The target is the hypervirulence associated protein TUDOR domain-containing protein from Actinomycetes.

Target sequence: MSITTNDTVEWNTSQGTTHGAAREKRTSPFTFEGQKFNASDDEPYWIVESDKTGAKAAHKESSLTKKK

Starting nanobody, numbered sequentially along the chain: QVQLVESGGGLVQVGGSLRLSCVVSGSDFRLHAIGWYRQAPGKRREMVADIMSFGTTNYAGSVKGRFTISRDNAKKTSYLQMNNVKPEDTGVYYCRLDADDAYWGQGTQVTVSS

Structure prediction before any mutation:
Amino acid sequence: MSITTNDTVEWNTSQGTTHGAAREKRTSPFTFEGQKFNASDDEPYWIVESDKTGAKAAHKESSLTKKK
Amino acid sequence: QVQLVESGGGLVQVGGSLRLSCVVSGSDFRLHAIGWYRQAPGKRREMVADIMSFGTTNYAGSVKGRFTISRDNAKKTSYLQMNNVKPEDTGVYYCRLDADDAYWGQGTQVTVSS
Repeated sequence: MSITTNDTVEWNTSQGTTHGAAREKRTSPFTFEGQKFNASDDEPYWIVESDKTGAKAAHKESSLTKKK
Repeated sequence: QVQLVESGGGLVQVGGSLRLSCVVSGSDFRLHAIGWYRQAPGKRREMVADIMSFGTTNYAGSVKGRFTISRDNAKKTSYLQMNNVKPEDTGVYYCRLDADDAYWGQGTQVTVSS
């Protein structure tokens, strides 16, 4: 099942599993917070937003787990 | 069906200004990144600028300080303000929406003349 904007998602960090929302899909290279991400049609990325902190991060779609 | 329509292209003198518009239909525009790309004859299409759904902008180095991207979510429109244009800015300008898939417009020609 593919991820859609505002889906609840989980991802792993060095601190454990983090929960939040998928806010923006990227399918071409982009820069976020000073770092370049090589998004493509075959390797889409999402900007995710943490439920706890509101912090945004970029993650590959393949590294996200959609939650109900 | 998602459609993107660029407008505002044309002939502009070196050092002049031009504003491009990209109107998007068939999507929830406010949730998606939108960007502008250009292609000169014989060259690859290159990113010019993009703007995230939450307003963060990015620019190619060759246009930084001269071009400004913006968006108006109520009008489902992105603008590219091109100032102090150079001959190197000549090309077909395309907008791109990153939604469930990538969607492109048909392009608008910008020609910079001396």

All the structures and outcomes that follow are computed predictions, and none has been measured in an experiment.

What does Met52Phe do in the nanobody's CDR2? This variant is expected to be a much stronger binder than the starting design, and it becomes the incumbent. Methionine lies against the target's Glu24, Phe30, Phe32 and Ile47, and phenylalanine touches the same residues. The gain therefore probably comes from a better fit: a broad, rigid ring suits a largely hydrophobic patch, and it has less flexibility to give up on binding.

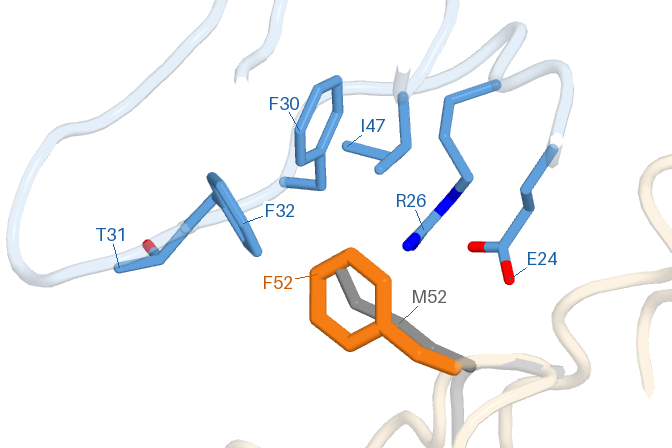
Met52Phe beside target Glu24, Phe30, Phe32 and Ile47, with the old side chain in gray, the new one in orange and the target's residues in blue. The close-ups each come from a single predicted structure, whose polar contacts are dashed; the discussion ignores those that don't recur across predictions.

How does Ala33Gly, in CDR1, compare? It is predicted to diminish binding, so the incumbent stays. Alanine rests against the target's Glu24 and Arg26, whereas glycine, with no side chain, makes a backbone hydrogen bond to Glu24. The binder's Phe52 now reaches Arg26, but its Asp98 loses a salt bridge to that arginine. In this setting, the new contacts apparently fail to make up for the lost ones.

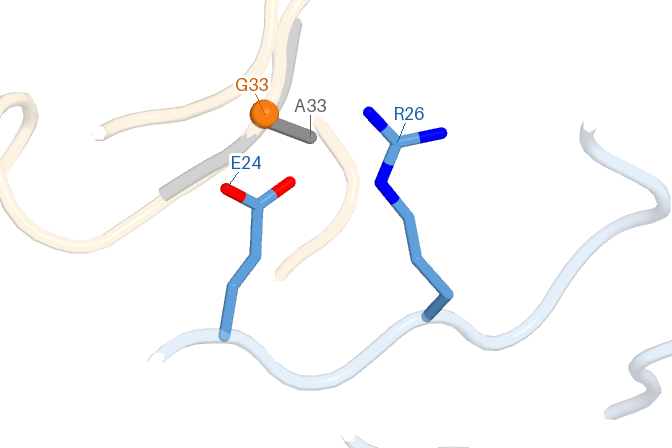
Ala33Gly with target Glu24 and Arg26.

What about Ala33His at the same position? The model expects a far weaker binder. Histidine touches the target's Arg26 and hydrogen bonds to it, but the binder loses the salt bridge from Asp50 to Arg26, along with hydrogen bonds from Tyr37 to Ser28 and from Arg96 to the Thr27 backbone. The ring may be too bulky here, gaining its own bond at its neighbors' expense.

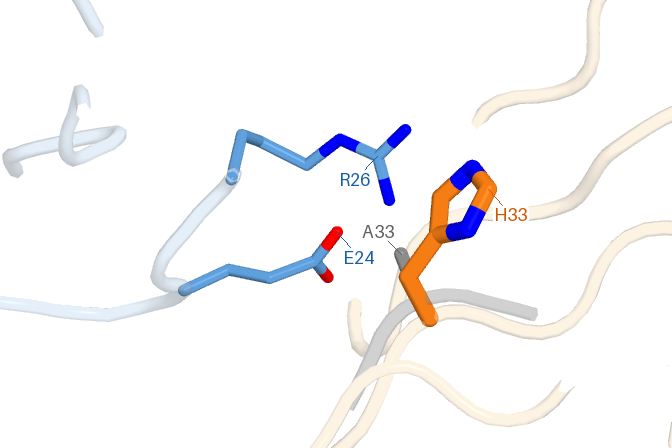
Ala33His with target Glu24 and Arg26.

What happens with Arg96His in CDR3? This mutation is predicted to boost binding and joins Phe52 in the incumbent. Arginine hydrogen bonds to the target's Thr27 and leans on Ser28, while the shorter histidine hydrogen bonds to Ser28. The binder's Asp98 gains backbone hydrogen bonds to both loop residues and settles against Ser28, although Ala33, Tyr37 and Asp100 each give up a contact. One reading is that removing the long arginine lets Asp98 engage the loop more closely.

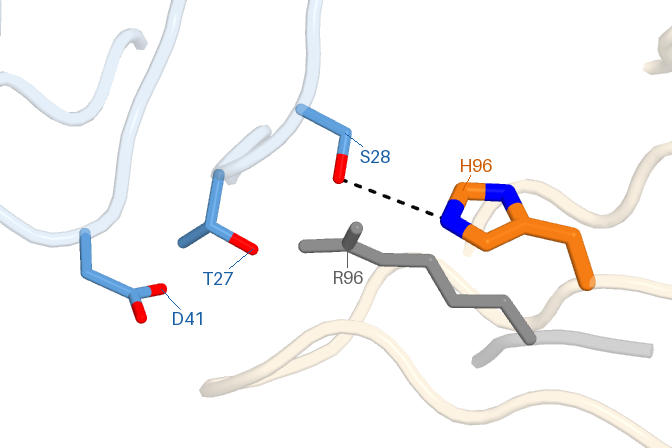
Arg96His with target Thr27, Ser28 and Asp41.

Where does Ser53Lys, in CDR2, lead? Predicted binding falls sharply. Serine hydrogen bonds to the target's Glu24 through both its backbone and its hydroxyl, but with lysine the model cannot place the nanobody reliably. A positive charge near a glutamate looks attractive on paper, yet this site seems to need a short side chain with the right geometry.

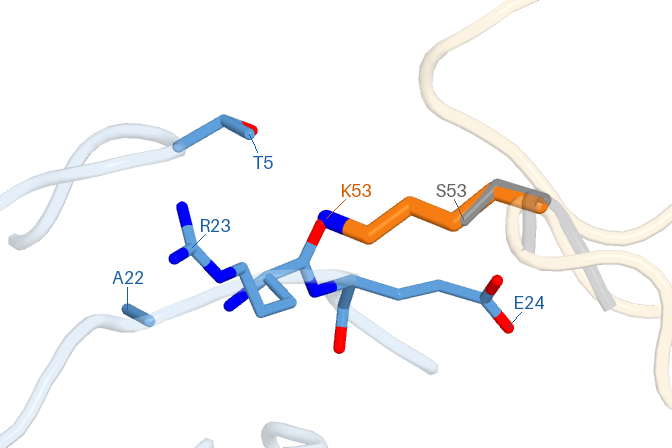
Ser53Lys laid onto the earlier design's pose, near target Arg23 and Glu24.

What is the effect of Asp100Lys in CDR3? The variant is expected to be a weaker binder. In the incumbent, aspartate forms a salt bridge with the target's Lys25. Lysine cannot replace that pairing and only grazes Thr27 and Asp41, while the binder's Asp98 loses its close fit against Ser28. Giving up a complementary charge is the likely cost.

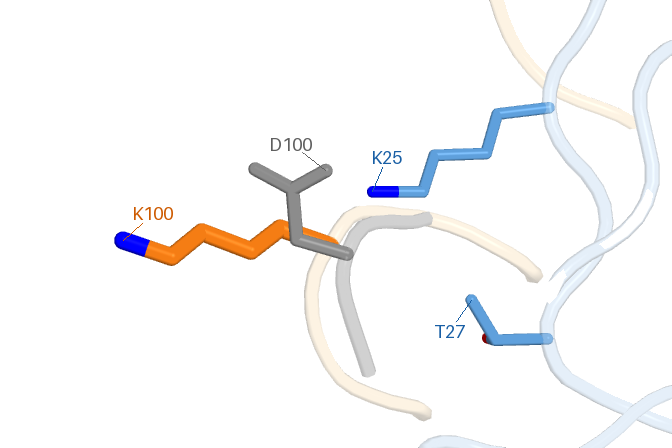
Asp100Lys with target Lys25 and Thr27.

How does the nearby Asp98Trp fare? It is predicted to diminish binding severely. The CDR3 aspartate pairs with the target's Arg26 and hydrogen bonds to the Thr27 side chain and the backbone of Thr27 and Ser28. With tryptophan, no dependable binding arrangement emerges. A large, neutral ring is presumably a poor substitute for a compact hydrogen bond acceptor.

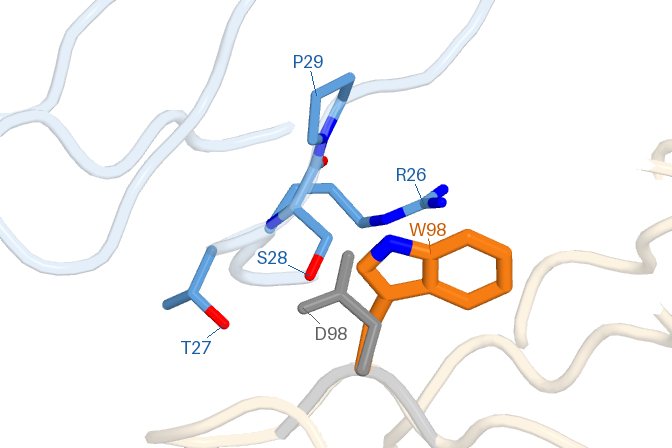
Asp98Trp laid onto the earlier design's pose, near target Arg26, Thr27 and Ser28.

What comes of Ala33Gly/Asn58His/Ala102Leu, with a mutation in each CDR? The combination is expected to be a stronger binder, and all three mutations pass into the incumbent. Gly33 exchanges alanine's contact with the target's Arg26 for a backbone hydrogen bond to Glu24. His58 rests against Thr31, where asparagine bonded to the backbone. Leu102 sits against Ser28, which alanine only brushed.

Elsewhere in the binder, Phe52 reaches Arg26 and Asp98 gains a hydrogen bond to the Ser28 side chain. Asp98 also loses its salt bridge and its packing against Ser28, and Ala99 loses a hydrogen bond to Thr27. No single mutation can take the credit. Ala33Gly was unfavorable alone in an earlier design, so it may depend on its surroundings or simply be outweighed by the others.

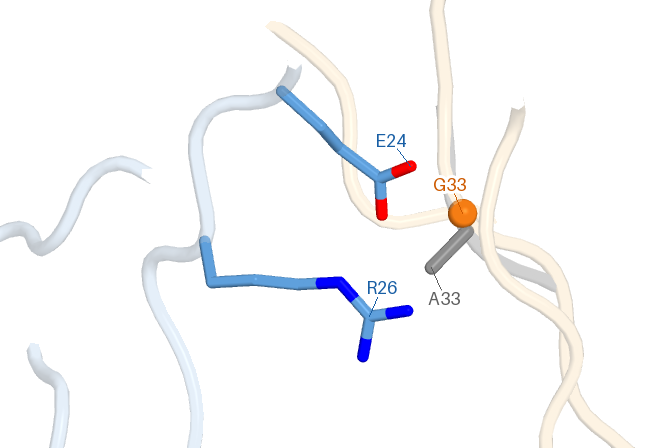
Ala33Gly, one of this variant's mutations, with target Glu24 and Arg26.

What does Asp98Arg do to this incumbent? A much weaker binder is predicted. Even without its salt bridge, aspartate lies against the target's Arg26 and hydrogen bonds to Thr27 and Ser28. The arginine variant has no trustworthy modelled position on the target. Like tryptophan, arginine probably cannot reproduce those bonds, and it also brings a positive charge toward Arg26.

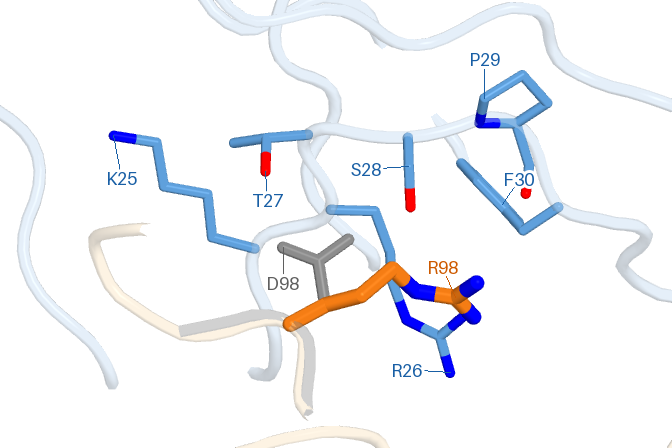
Asp98Arg laid onto the earlier design's pose, near target Arg26, Thr27 and Ser28.

And Gly33Arg, back in CDR1? Expected binding drops steeply. Glycine sits close enough to the target's Glu24 to bond through its backbone, whereas arginine leaves the model unsure how the proteins meet. Together with the histidine result, this suggests there is little room at position 33.

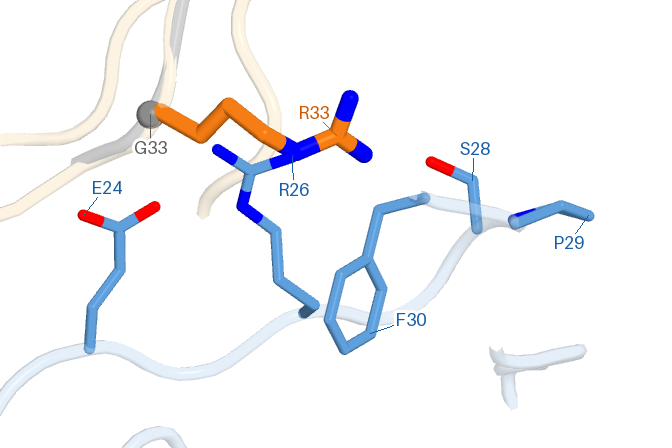
Gly33Arg laid onto the earlier design's pose, near target Glu24 and Arg26.

How does Leu31Tyr/Phe52Tyr/Leu102Ala perform? These mutations are predicted to diminish binding greatly, and no convincing complex is found. In the incumbent, Leu31 in CDR1 touches the target's Thr5, Phe52 covers the patch around Phe30, Phe32 and Ile47, and Leu102 meets Ser28. A hydroxyl at position 52 could be awkward in such nonpolar surroundings, but the larger residue at 31 or the smaller one at 102 could also be responsible.

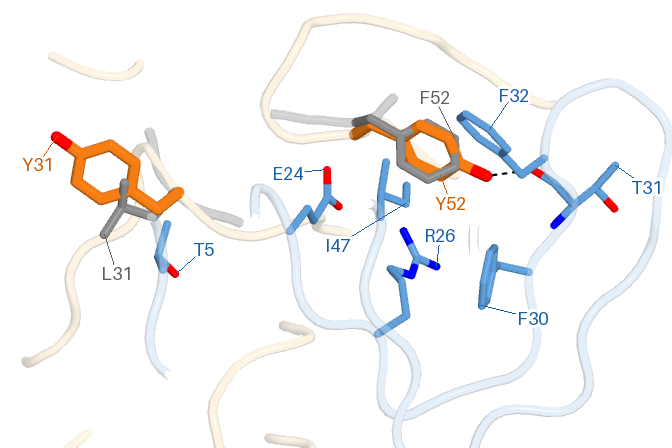
Phe52Tyr and Leu31Tyr with target Thr5, Phe30, Phe32 and Ile47.

What follows from Thr56Ser/His58Asn/Leu102Ala? The result is expected to be a weaker binder. In CDR2, threonine skims the target's Phe32 and serine makes no lasting contact, while Asn58 touches Thr31 and regains its hydrogen bond to that backbone. Ala102 only brushes Thr27 and Ser28. The binder's Asp98 also loses a hydrogen bond to Ser28, and its Asp101 comes near the like-charged target Asp41. This is consistent with His58 or Leu102 being useful, though the change at 56 prevents a clean conclusion.

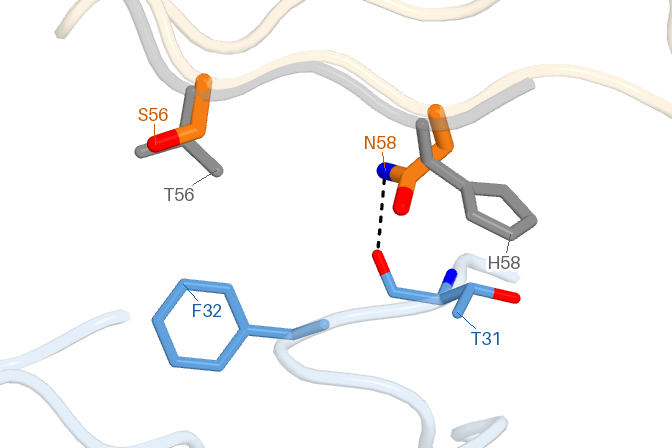
His58Asn and Thr56Ser with target Thr31 and Phe32.

What happens when CDR2 carries Ser53Phe? The prediction is for much weaker binding. Phenylalanine keeps the backbone hydrogen bond to the target's Glu24 but cannot make the one from serine's hydroxyl. As with lysine, a larger replacement does badly, which points to serine's small size, its hydroxyl or both.

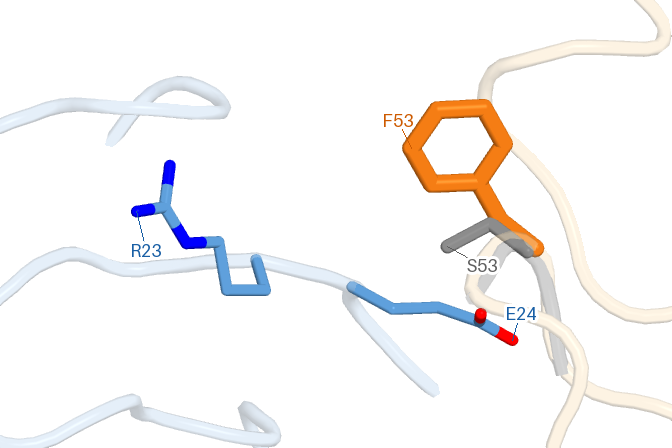
Ser53Phe with target Arg23 and Glu24.

What about Phe54Tyr, next door? This mutation is predicted to diminish binding. Phenylalanine nestles against the target's Phe32, Ile47 and Lys56, and tyrosine keeps the last two but loses Phe32. Accommodating the hydroxyl may shift the ring away from its aromatic partner.

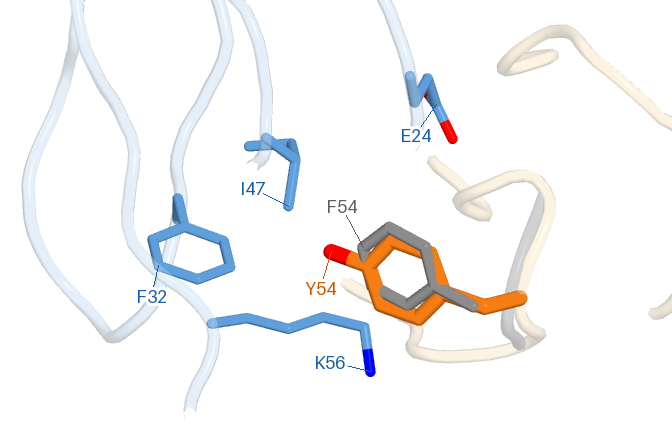
Phe54Tyr with target Phe32, Ile47 and Lys56.

Does Leu102Ile in CDR3 make a difference? Predicted binding is essentially unchanged, and the incumbent keeps leucine. Both side chains lie against the target's Ser28, so either branching pattern seems to serve. The binder's Asp101 approaches the target's Asp41, with no evident net penalty from the like charges.

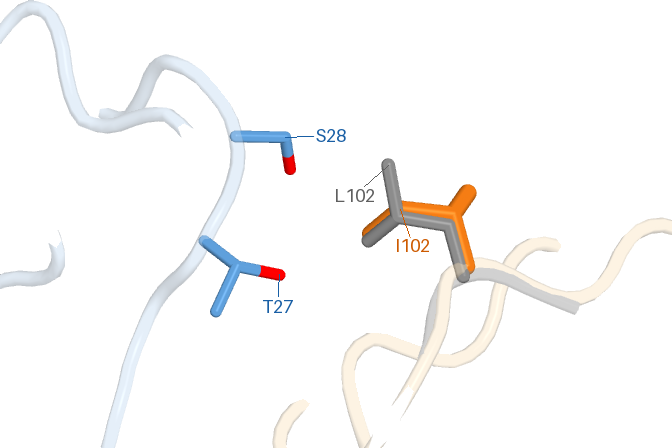
Leu102Ile with target Thr27 and Ser28.

How does Ser53Tyr/Asp98Gly/Leu102His turn out? It is expected to be a far weaker binder, and the model settles on no reliable complex. The variant removes the serine hydroxyl that bonds to the target's Glu24, the carboxylate that holds Thr27 and Ser28, and the aliphatic side chain against Ser28. Their shares cannot be separated, although single mutations have already shown positions 53 and 98 to be sensitive.

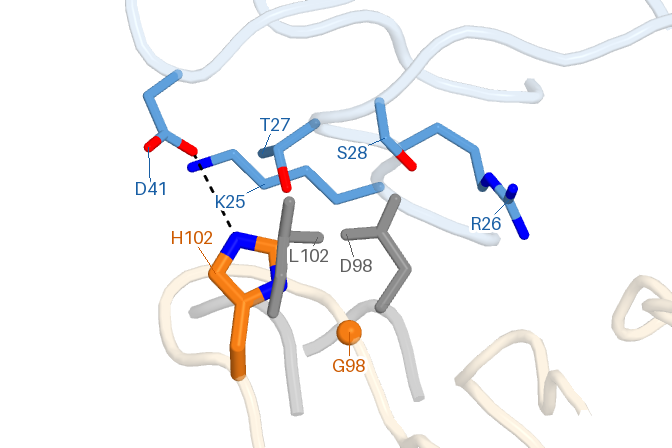
Asp98Gly and Leu102His with target Arg26, Thr27 and Ser28.

What is the effect of Phe54Leu in CDR2? It is predicted to diminish binding sharply. Phenylalanine spans the target's Phe32, Ile47 and Lys56, but with leucine the nanobody's placement becomes uncertain. Hydrophobicity alone does not appear to be enough. Since tyrosine costs less than leucine, the flat aromatic ring probably matters, and it does best without a hydroxyl.

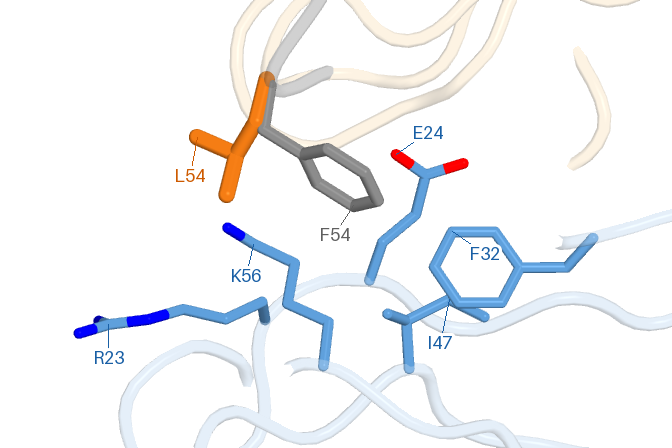
Phe54Leu laid onto the earlier design's pose, near target Phe32, Ile47 and Lys56.

The best design overall carries Ala33Gly/Met52Phe/Asn58His/Arg96His/Ala102Leu. It is expected to be a much stronger binder than the starting nanobody, and its interface is modelled with confidence.

Final sequence: QVQLVESGGGLVQVGGSLRLSCVVSGSDFRLHGIGWYRQAPGKRREMVADIFSFGTTHYAGSVKGRFTISRDNAKKTSYLQMNNVKPEDTGVYYCHLDADDLYWGQGTQVTVSS

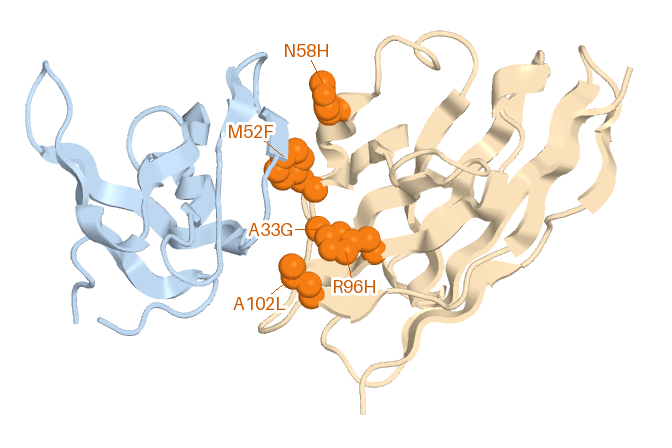
The whole final complex, with the target in pale blue, the binder in pale orange and the side chains that differ from the start as orange spheres.

For this target, the predictions favor phenylalanine at binder positions 52 and 54, covering the strand surface around the target's Phe30, Phe32 and Ile47. Beside that patch they favor small residues facing Glu24: serine at 53, and glycine or alanine at 33, with glycine coming out ahead only alongside His58 and Leu102.

The polar side of the modelled interface relies on the binder's Asp98, which hydrogen bonds to the target's Thr27 and Ser28, while Asp50 pairs with Arg26. Histidine is preferred to arginine at 96, and aspartate to lysine at 100. At the edges, Leu31 meets the target's Thr5, His58 meets Thr31, and leucine or isoleucine at 102 meets Ser28, though the individual value of these contacts is less certain. The predictions argue against bulky side chains at 33 and 53, replacing Asp98, a positive charge at 100, and either adding a hydroxyl to the ring at 54 or taking that ring away.